An arginine in the loop at the target's N-terminus marks one edge of this site, beside a helical surface of aliphatic and aromatic side chains. The target is an ArnR1-like winged helix-turn-helix domain-containing protein from the TACK group, and the binder is a 93-residue minibinder. All structures and binding effects here are computed from models, not measured.

Target sequence: MRPDIIVIARILDALYNEGRMKKTHLQMASRLNYPAFIKYIEWLQEKKLVRLIEDKDGEYLELTQQGRESYERVVTWLKDYLGKL

Starting design: DEEEEEEVSEEKRKEIRKELKKLKKIVEKLIKKVKKQPPSEEKEKLLKDLEGLKFLIEIFEEDDEPFTEREVEQIEKMKQSLRPYIEKFKRLQ

This is the structural model for those sequences.
């Protein structure tokens, strides 16, 4: 799978600003349908940018340290050179 | 996904993949050179920018699927954005 870099940035941006999020909340922020959303989450987990956390209230998604660093490195470039984020 | 999503030829795809490998090697060399600099805010910014570009290059290398015209445009903009870093690094030497 080759993800759309704008969609990746949107997911990372949501998690960066909100901290941890429930799957449904993050899906809404990503603007993806459910099957596409799952593929992106699997890709992000494979790259170790996002992890699943289980808490008393259920399952959450959050950025790993590597995920936070990747977002910080890419967001400026995307805003400055592609004009979208 | 079908809107203006014209895929490039097989010949162009091979050319782009060759260019991506070349770009990645250039970025990796720049990262190594910048890491040798004394600590500074400029060093931190340069590393952040170069690591970001490397991350994006790796996304385009993710599979062997044909590139769309949109992806080609993104790759060209990425190539253009790398030029100032090459020039800056020449001046550091």
């Amino acid at each position: 799978m080759r993800p759309d870099i704008i969609v990746i940035a949107r997911i990372l941006d949501a998690l960066y600003n909100e901290g941890r999020m429930k799957k449904t909340h993050l899906q809404m922020a990503s603007r993806l349908n459910y099957p596409a959303f799952i593929k992106y989450i699997e890709w992000l987990q494979e790259k170790k940018l996002v992890r699943l956390i289980e808490d008393k209230d259920g399952e959450y998604l959050e950025l790993t340290q590597q995920g936070r660093e990747s977002y910080e490195r890419v967001v400026t470039w995307l805003k400055d050179y592609l004009g979208k984020l | 996904d079908e809107e203006e999503e014209e895929e490039v030829s097989e010949e162009k795809r091979k050319e782009i993949r060759k260019e991506l490998k070349k770009l990645k090697k250039i970025v990796e060399k720049l990262i190594k050179k910048v890491k040798k600099q004394p600590p500074s805010e400029e060093k931190e910014k340069l590393l952040k920018d170069l690591e970001g570009l490397k991350f994006l290059i790796e996304i385009f290398e993710e599979d062997d699927e044909p590139f769309t015209e949109r992806e080609v445009e993104q790759i060209e903009k990425m190539k253009q954005s790398l030029r100032p870093y090459i020039e800056k690094f020449k001046r550091l030497q």

That arginine, target R2, meets the loop between the binder's second and third helices, while the second helix lies across target I5, W43, V74 and W77. Every substitution is in the binder, and each variant is built on and compared with the working design, the best so far.

Let's talk about I to Y at position 59 with F to D at position 67. The pair is predicted to hurt binding badly. Binder I59, on the second helix, nestles against target P3, I5 and W43, and the loop's F67 rests on target R2. The variant has no reliable modelled placement, so its contacts are unknown. Tyrosine may be too bulky, or the loop may need its aromatic ring. The starting design stays.

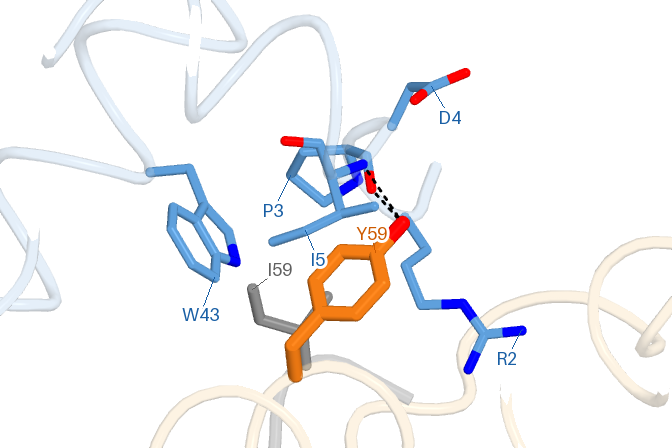
I to Y at position 59, with the old side chain gray, the new one orange, and target R2, P3, D4, I5 and W43 blue. Each close-up shows one of several predicted models, with close polar atoms joined by dashes; a bond that most other predictions lack is treated as absent in the text.

Adding K to H at position 24 and F to L at position 60 should make binding tighter. Position 24, on the first helix, has no lasting contact with the target in either form. On the second helix, L60 meets target I5 as F60 did, and elsewhere binder K77 gains a hydrogen bond to the backbone of target Y81. Leucine may fit more easily than a rigid ring, though neither substitution is tested alone. Both enter the working design.

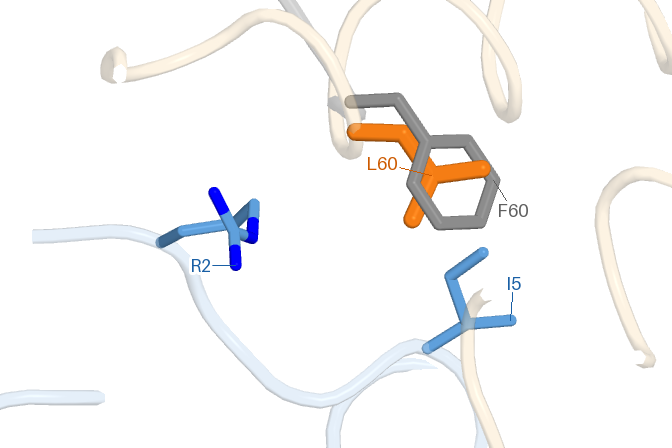
F to L at position 60, with target R2 and I5.

For K to R at position 48 with M to F at position 78, the computed consequence is a large loss in binding. On the second helix, K48 touches target E72 and R73, whereas R48 keeps only R73. On the third, F78 lies against target W77 as M78 did. The ring may fit less well than flexible methionine, but these modest contact changes do not explain so large a loss. Neither is kept.

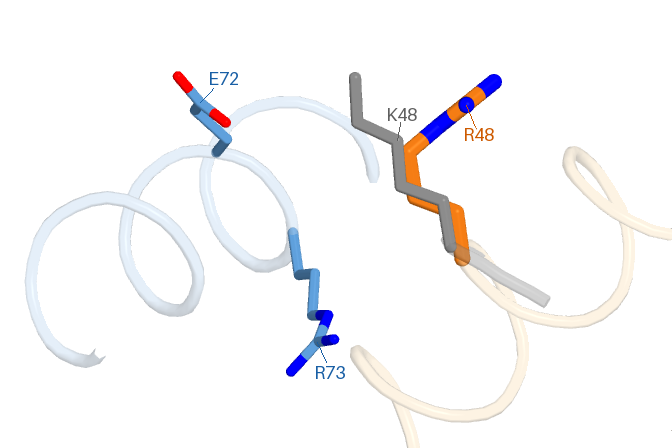
K to R at position 48, with target E72 and R73.

The predicted outcome of F to N at position 55 with E to Q at position 62 is a much less stable complex. Binder F55, on the second helix, covers target L49, S70 and V74, and the loop's E62 forms a salt bridge with target K47. The variant cannot be placed with confidence and is dropped. Giving up both hydrophobic cover and a charge pair is a plausible cause.

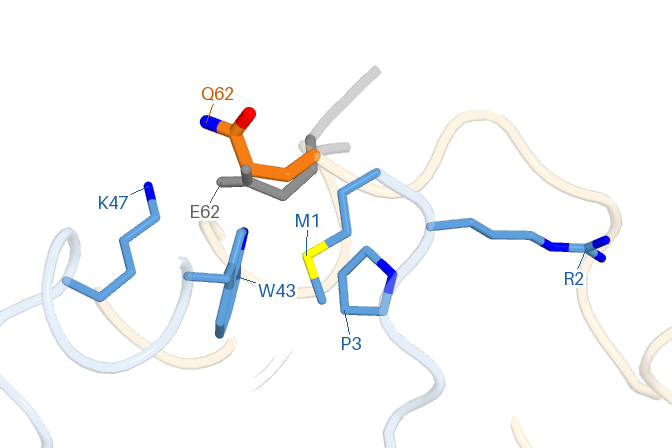
E to Q at position 62, with target M1, R2, P3, W43 and K47.

It would seem that L to Y at position 53 with E to Y at position 65 leaves predicted affinity far lower. Y53, on the second helix, still meets target W77. The loop's Y65 keeps the backbone hydrogen bond to target R2 and now also leans on that residue, while binder D63 loses its salt bridge to it. A less acidic, more crowded loop may suit the arginine poorly. The working design stands.

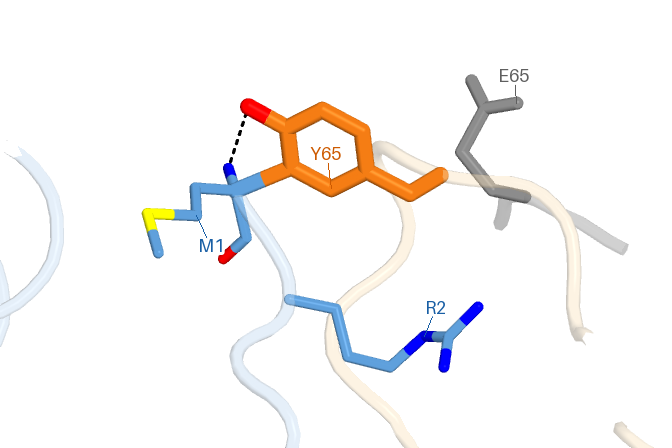
E to Y at position 65, with target M1 and R2.

Once E to D at position 65 and E to M at position 71 are made, binding is expected to fall far below that of the working design. D65 adds contact with target M1 and a hydrogen bond to the backbone of target R2. On the third helix, however, the salt bridge from E71 to R2 gives way to simple packing by M71. The lost charge pair may outweigh the additions, and the variant is set aside.

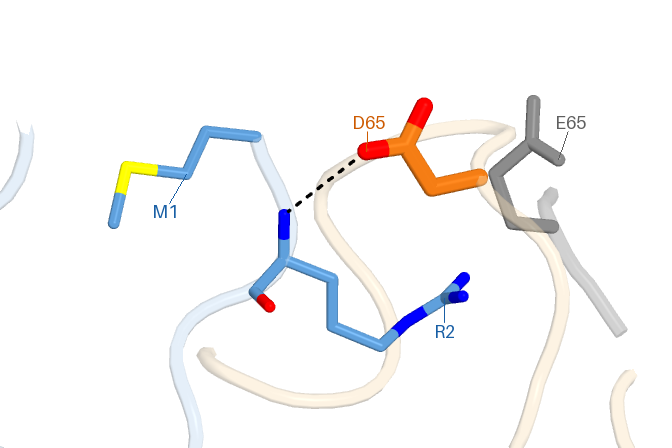
E to D at position 65, with target M1 and R2.

Let's turn to E to L at position 51 with F to V at position 89. Together they are predicted to help binding. L51, on the second helix, lies against target R73, where E51 packed without forming a salt bridge, so leucine may better suit the arginine's hydrocarbon stem. Position 89, on the third helix, makes no consistent target contact before or after. Target W77 loses binder M78 but gains packing from binder S81 and Y85 and a hydrogen bond from the backbone of binder D49. The credit belongs to the pair, and both are carried forward.

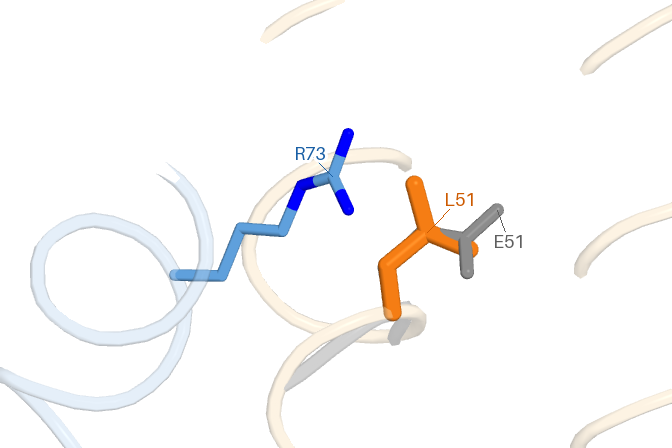
E to L at position 51, with target R73.

Adding L to F at position 56 and I to V at position 59 should make binding much weaker. Binder L56, on the second helix, sits among target I5, V74 and W77. F56 keeps these and reaches target L78, but the shorter V59 loses I5, and binder D49, S81 and Y85 all let go of W77. The larger ring may disturb the fit around it. Neither substitution is retained.

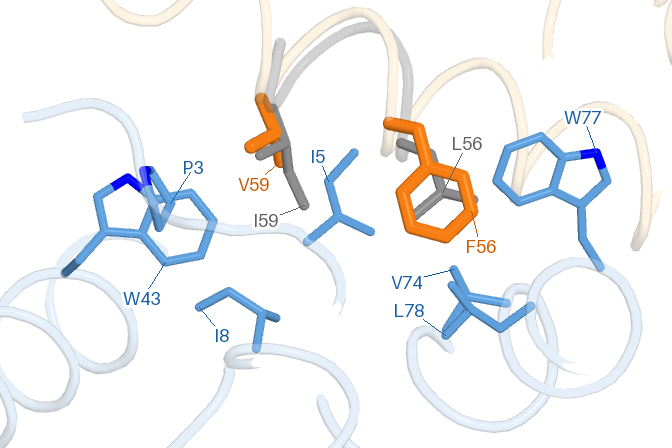
I to V at position 59 and L to F at position 56, with target P3, I5, I8, W43, V74, W77 and L78.

For K to Q at position 48 with D to R at position 49, the computed consequence is essentially no difference in binding. Q48 stays against target R73 and adds a hydrogen bond to it. R49 trades the backbone hydrogen bond to target W77 for contact with target T76 and a salt bridge to target D80. Gains and losses may cancel on this stretch of the second helix, and the working design is unchanged.

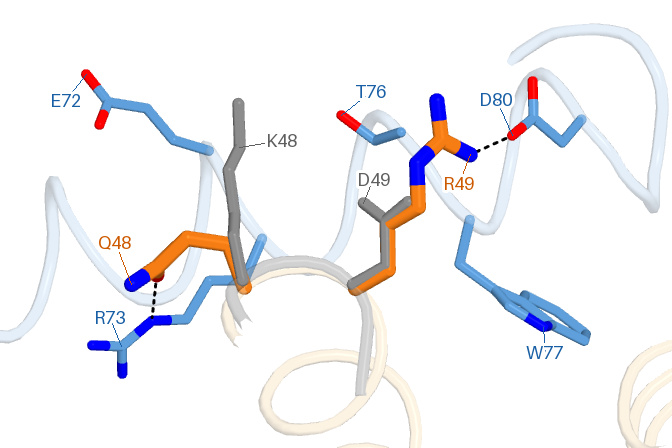
D to R at position 49 and K to Q at position 48, with target E72, R73, T76, W77 and D80.

The predicted outcome of L to M at position 56 with P to I at position 66 is a less stable complex. M56 still touches target I5, V74 and W77, and I66 preserves the backbone hydrogen bond to target R2, so the contacts offer no explanation. Methionine is more flexible than leucine and removing proline frees the loop, either of which could make ordering the interface costlier. The pair is dropped.

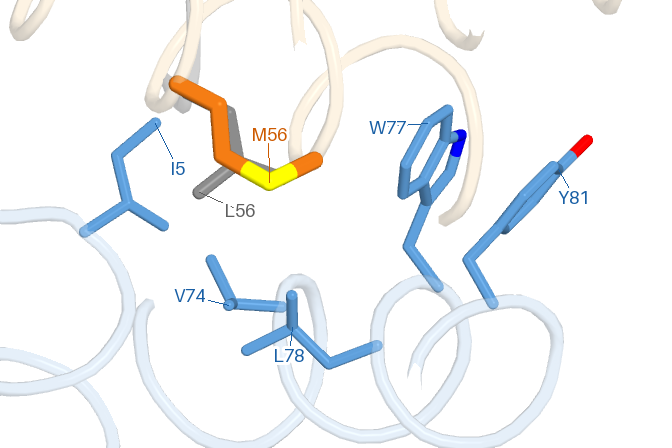
L to M at position 56, with target I5, V74, W77, L78 and Y81.

It would seem that L to G at position 56 with K to R at position 77 leaves modelled affinity far lower. Glycine only grazes target I5 and gives up target V74 and W77, probably leaving a cavity and weakening the helix. On the third helix, binder R77 scarcely reaches target Y81, against which K77 rested. Neither goes forward.

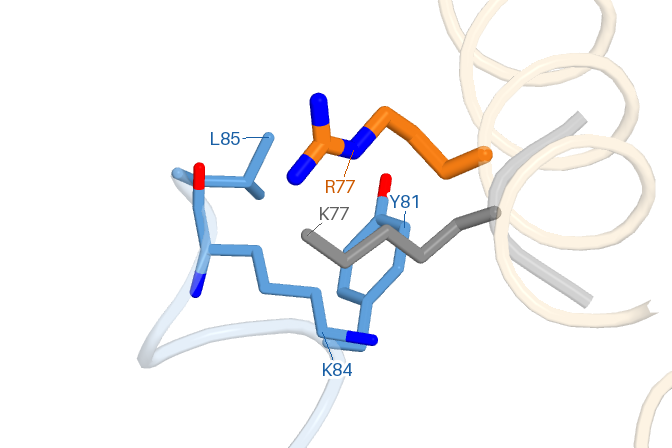
K to R at binder position 77, with target Y81, K84 and L85.

With D to E at position 63 and K to L at position 77, binding is expected to decrease relative to the working design. The loop's D63 holds target R2 by both its charge and its backbone. E63 shifts to target M1, suggesting that length matters here as well as charge. Binder L77 only brushes target Y81 and L82. The variant is not adopted.

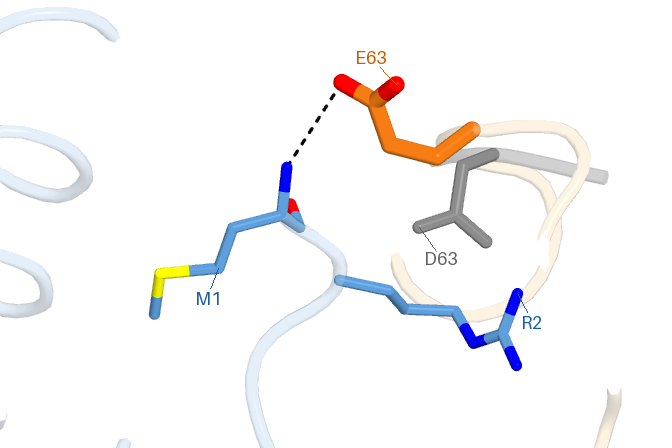
D to E at position 63, with target M1 and R2.

Let's talk about F to L at position 55 with L to V at position 60. This is predicted to hurt binding severely. Binder L55 keeps target V74 but loses target L49, and V60 makes only glancing contact with target I5, where L60 packed. Both side chains remain hydrophobic but appear too small to fill the space. The working design stays.

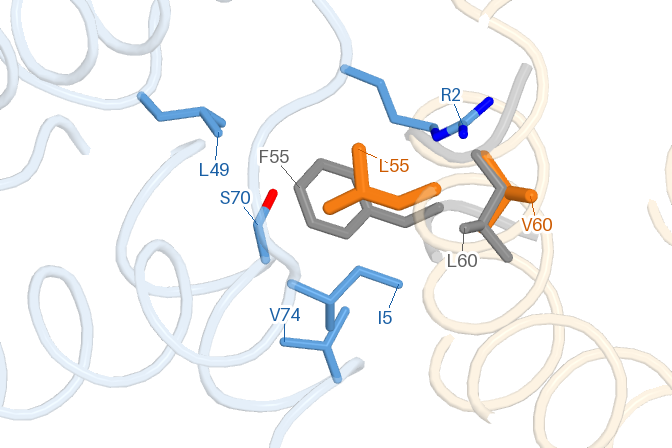
F to L at position 55 and L to V at position 60, with target R2, I5, L49, S70 and V74.

Adding E to H at position 62 and P to W at position 66 should make binding far weaker. Binder E62 lies against target R2 and W43 and pairs with target K47, while the backbone of P66 hydrogen-bonds to R2. No dependable arrangement of the complex emerges, perhaps because histidine lacks the negative charge or tryptophan reshapes the loop. Both are discarded.

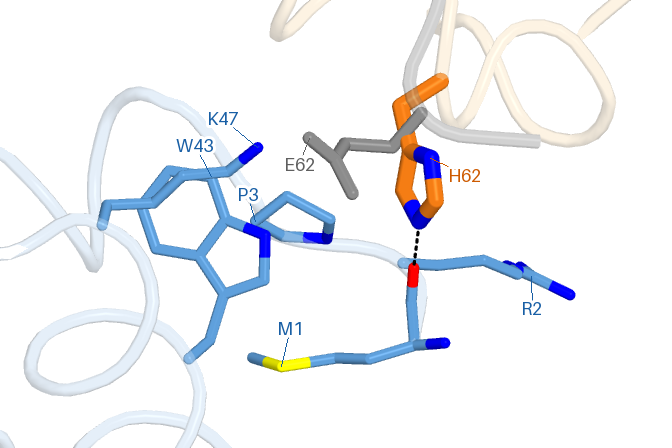
E to H at position 62, with target M1, R2, P3, W43 and K47.

For F to Y at position 55 with R to N at position 70, the computed consequence is a large loss in binding. Y55 merely skims target L49 and V74, so its hydroxyl may be unwelcome on the patch that F55 covers. On the third helix, R70 forms a salt bridge with target D4 and touches target I6, whereas the short, neutral N70 hardly reaches D4. Neither is kept.

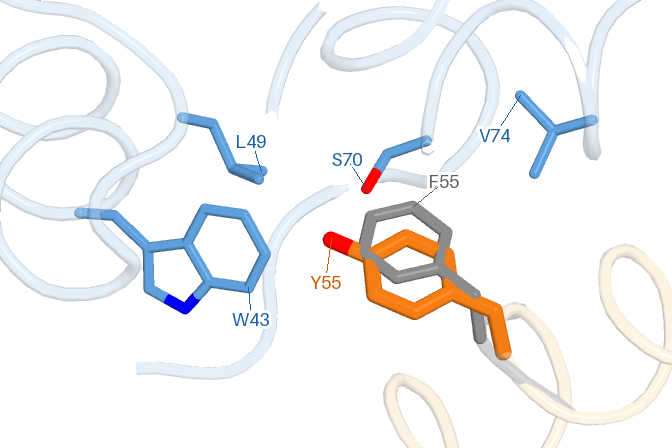
F to Y at position 55, with target W43, L49, S70 and V74.

The predicted outcome of L to F at position 53 with E to M at position 71 is a destabilized complex. F53 meets target W77 as leucine did, with no new partner. M71 again forfeits the salt bridge to target R2, and binder D63 shifts some of its contact from R2 to target M1. A looser hold on the arginine is a plausible cause, though the larger ring may contribute. The working design stands.

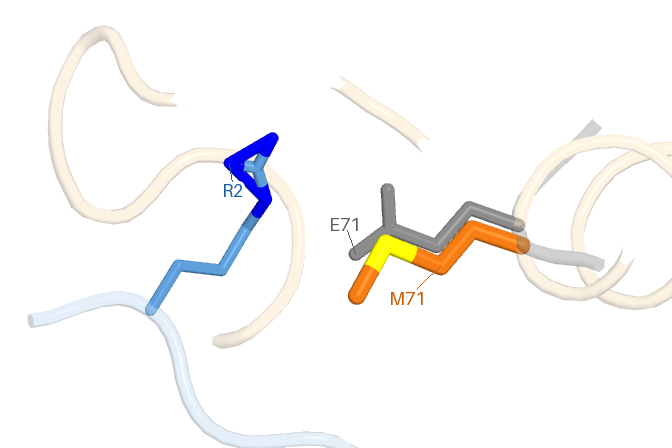
E to M at position 71, with target R2.

The best design overall carries K to H at position 24, E to L at position 51, F to L at position 60 and F to V at position 89. It is predicted to bind far better than the starting design, and its interface is modelled with confidence.

Final design: DEEEEEEVSEEKRKEIRKELKKLHKIVEKLIKKVKKQPPSEEKEKLLKDLLGLKFLIEILEEDDEPFTEREVEQIEKMKQSLRPYIEKVKRLQ

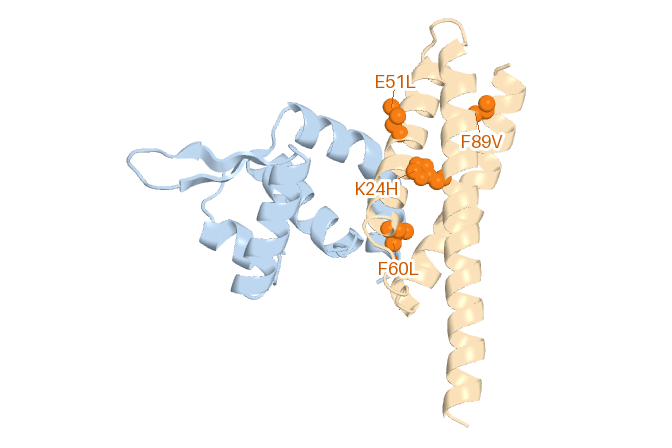
The whole final complex, with the target pale blue, the binder pale orange and the side chains that differ from the start as orange spheres.

The predictions favor a second helix with closely sized hydrophobic side chains: F55 over target L49 and V74, L56 among target I5, V74 and W77, and I59 against target P3, I5 and W43. Leucines at binder positions 51, 53 and 60 complete that face, meeting target R73, W77 and I5 respectively. They also favor matched charges, with binder D63 and E71 holding target R2, binder E62 paired with target K47, and binder R70 with target D4. The loop backbone at E65 and P66 adds hydrogen bonds to target R2, and the third helix covers target W77 and Y81.

Because the substitutions come in pairs, each single-position preference is an inference. Binder positions 48 and 49 appear to accept some polar alternatives. Elsewhere, the predictions argue against shrinking or enlarging the side chains at 55, 56 and 59, placing an aromatic ring at 53, replacing the loop proline, or removing or resizing the acids around target R2, even when the change brings new contacts.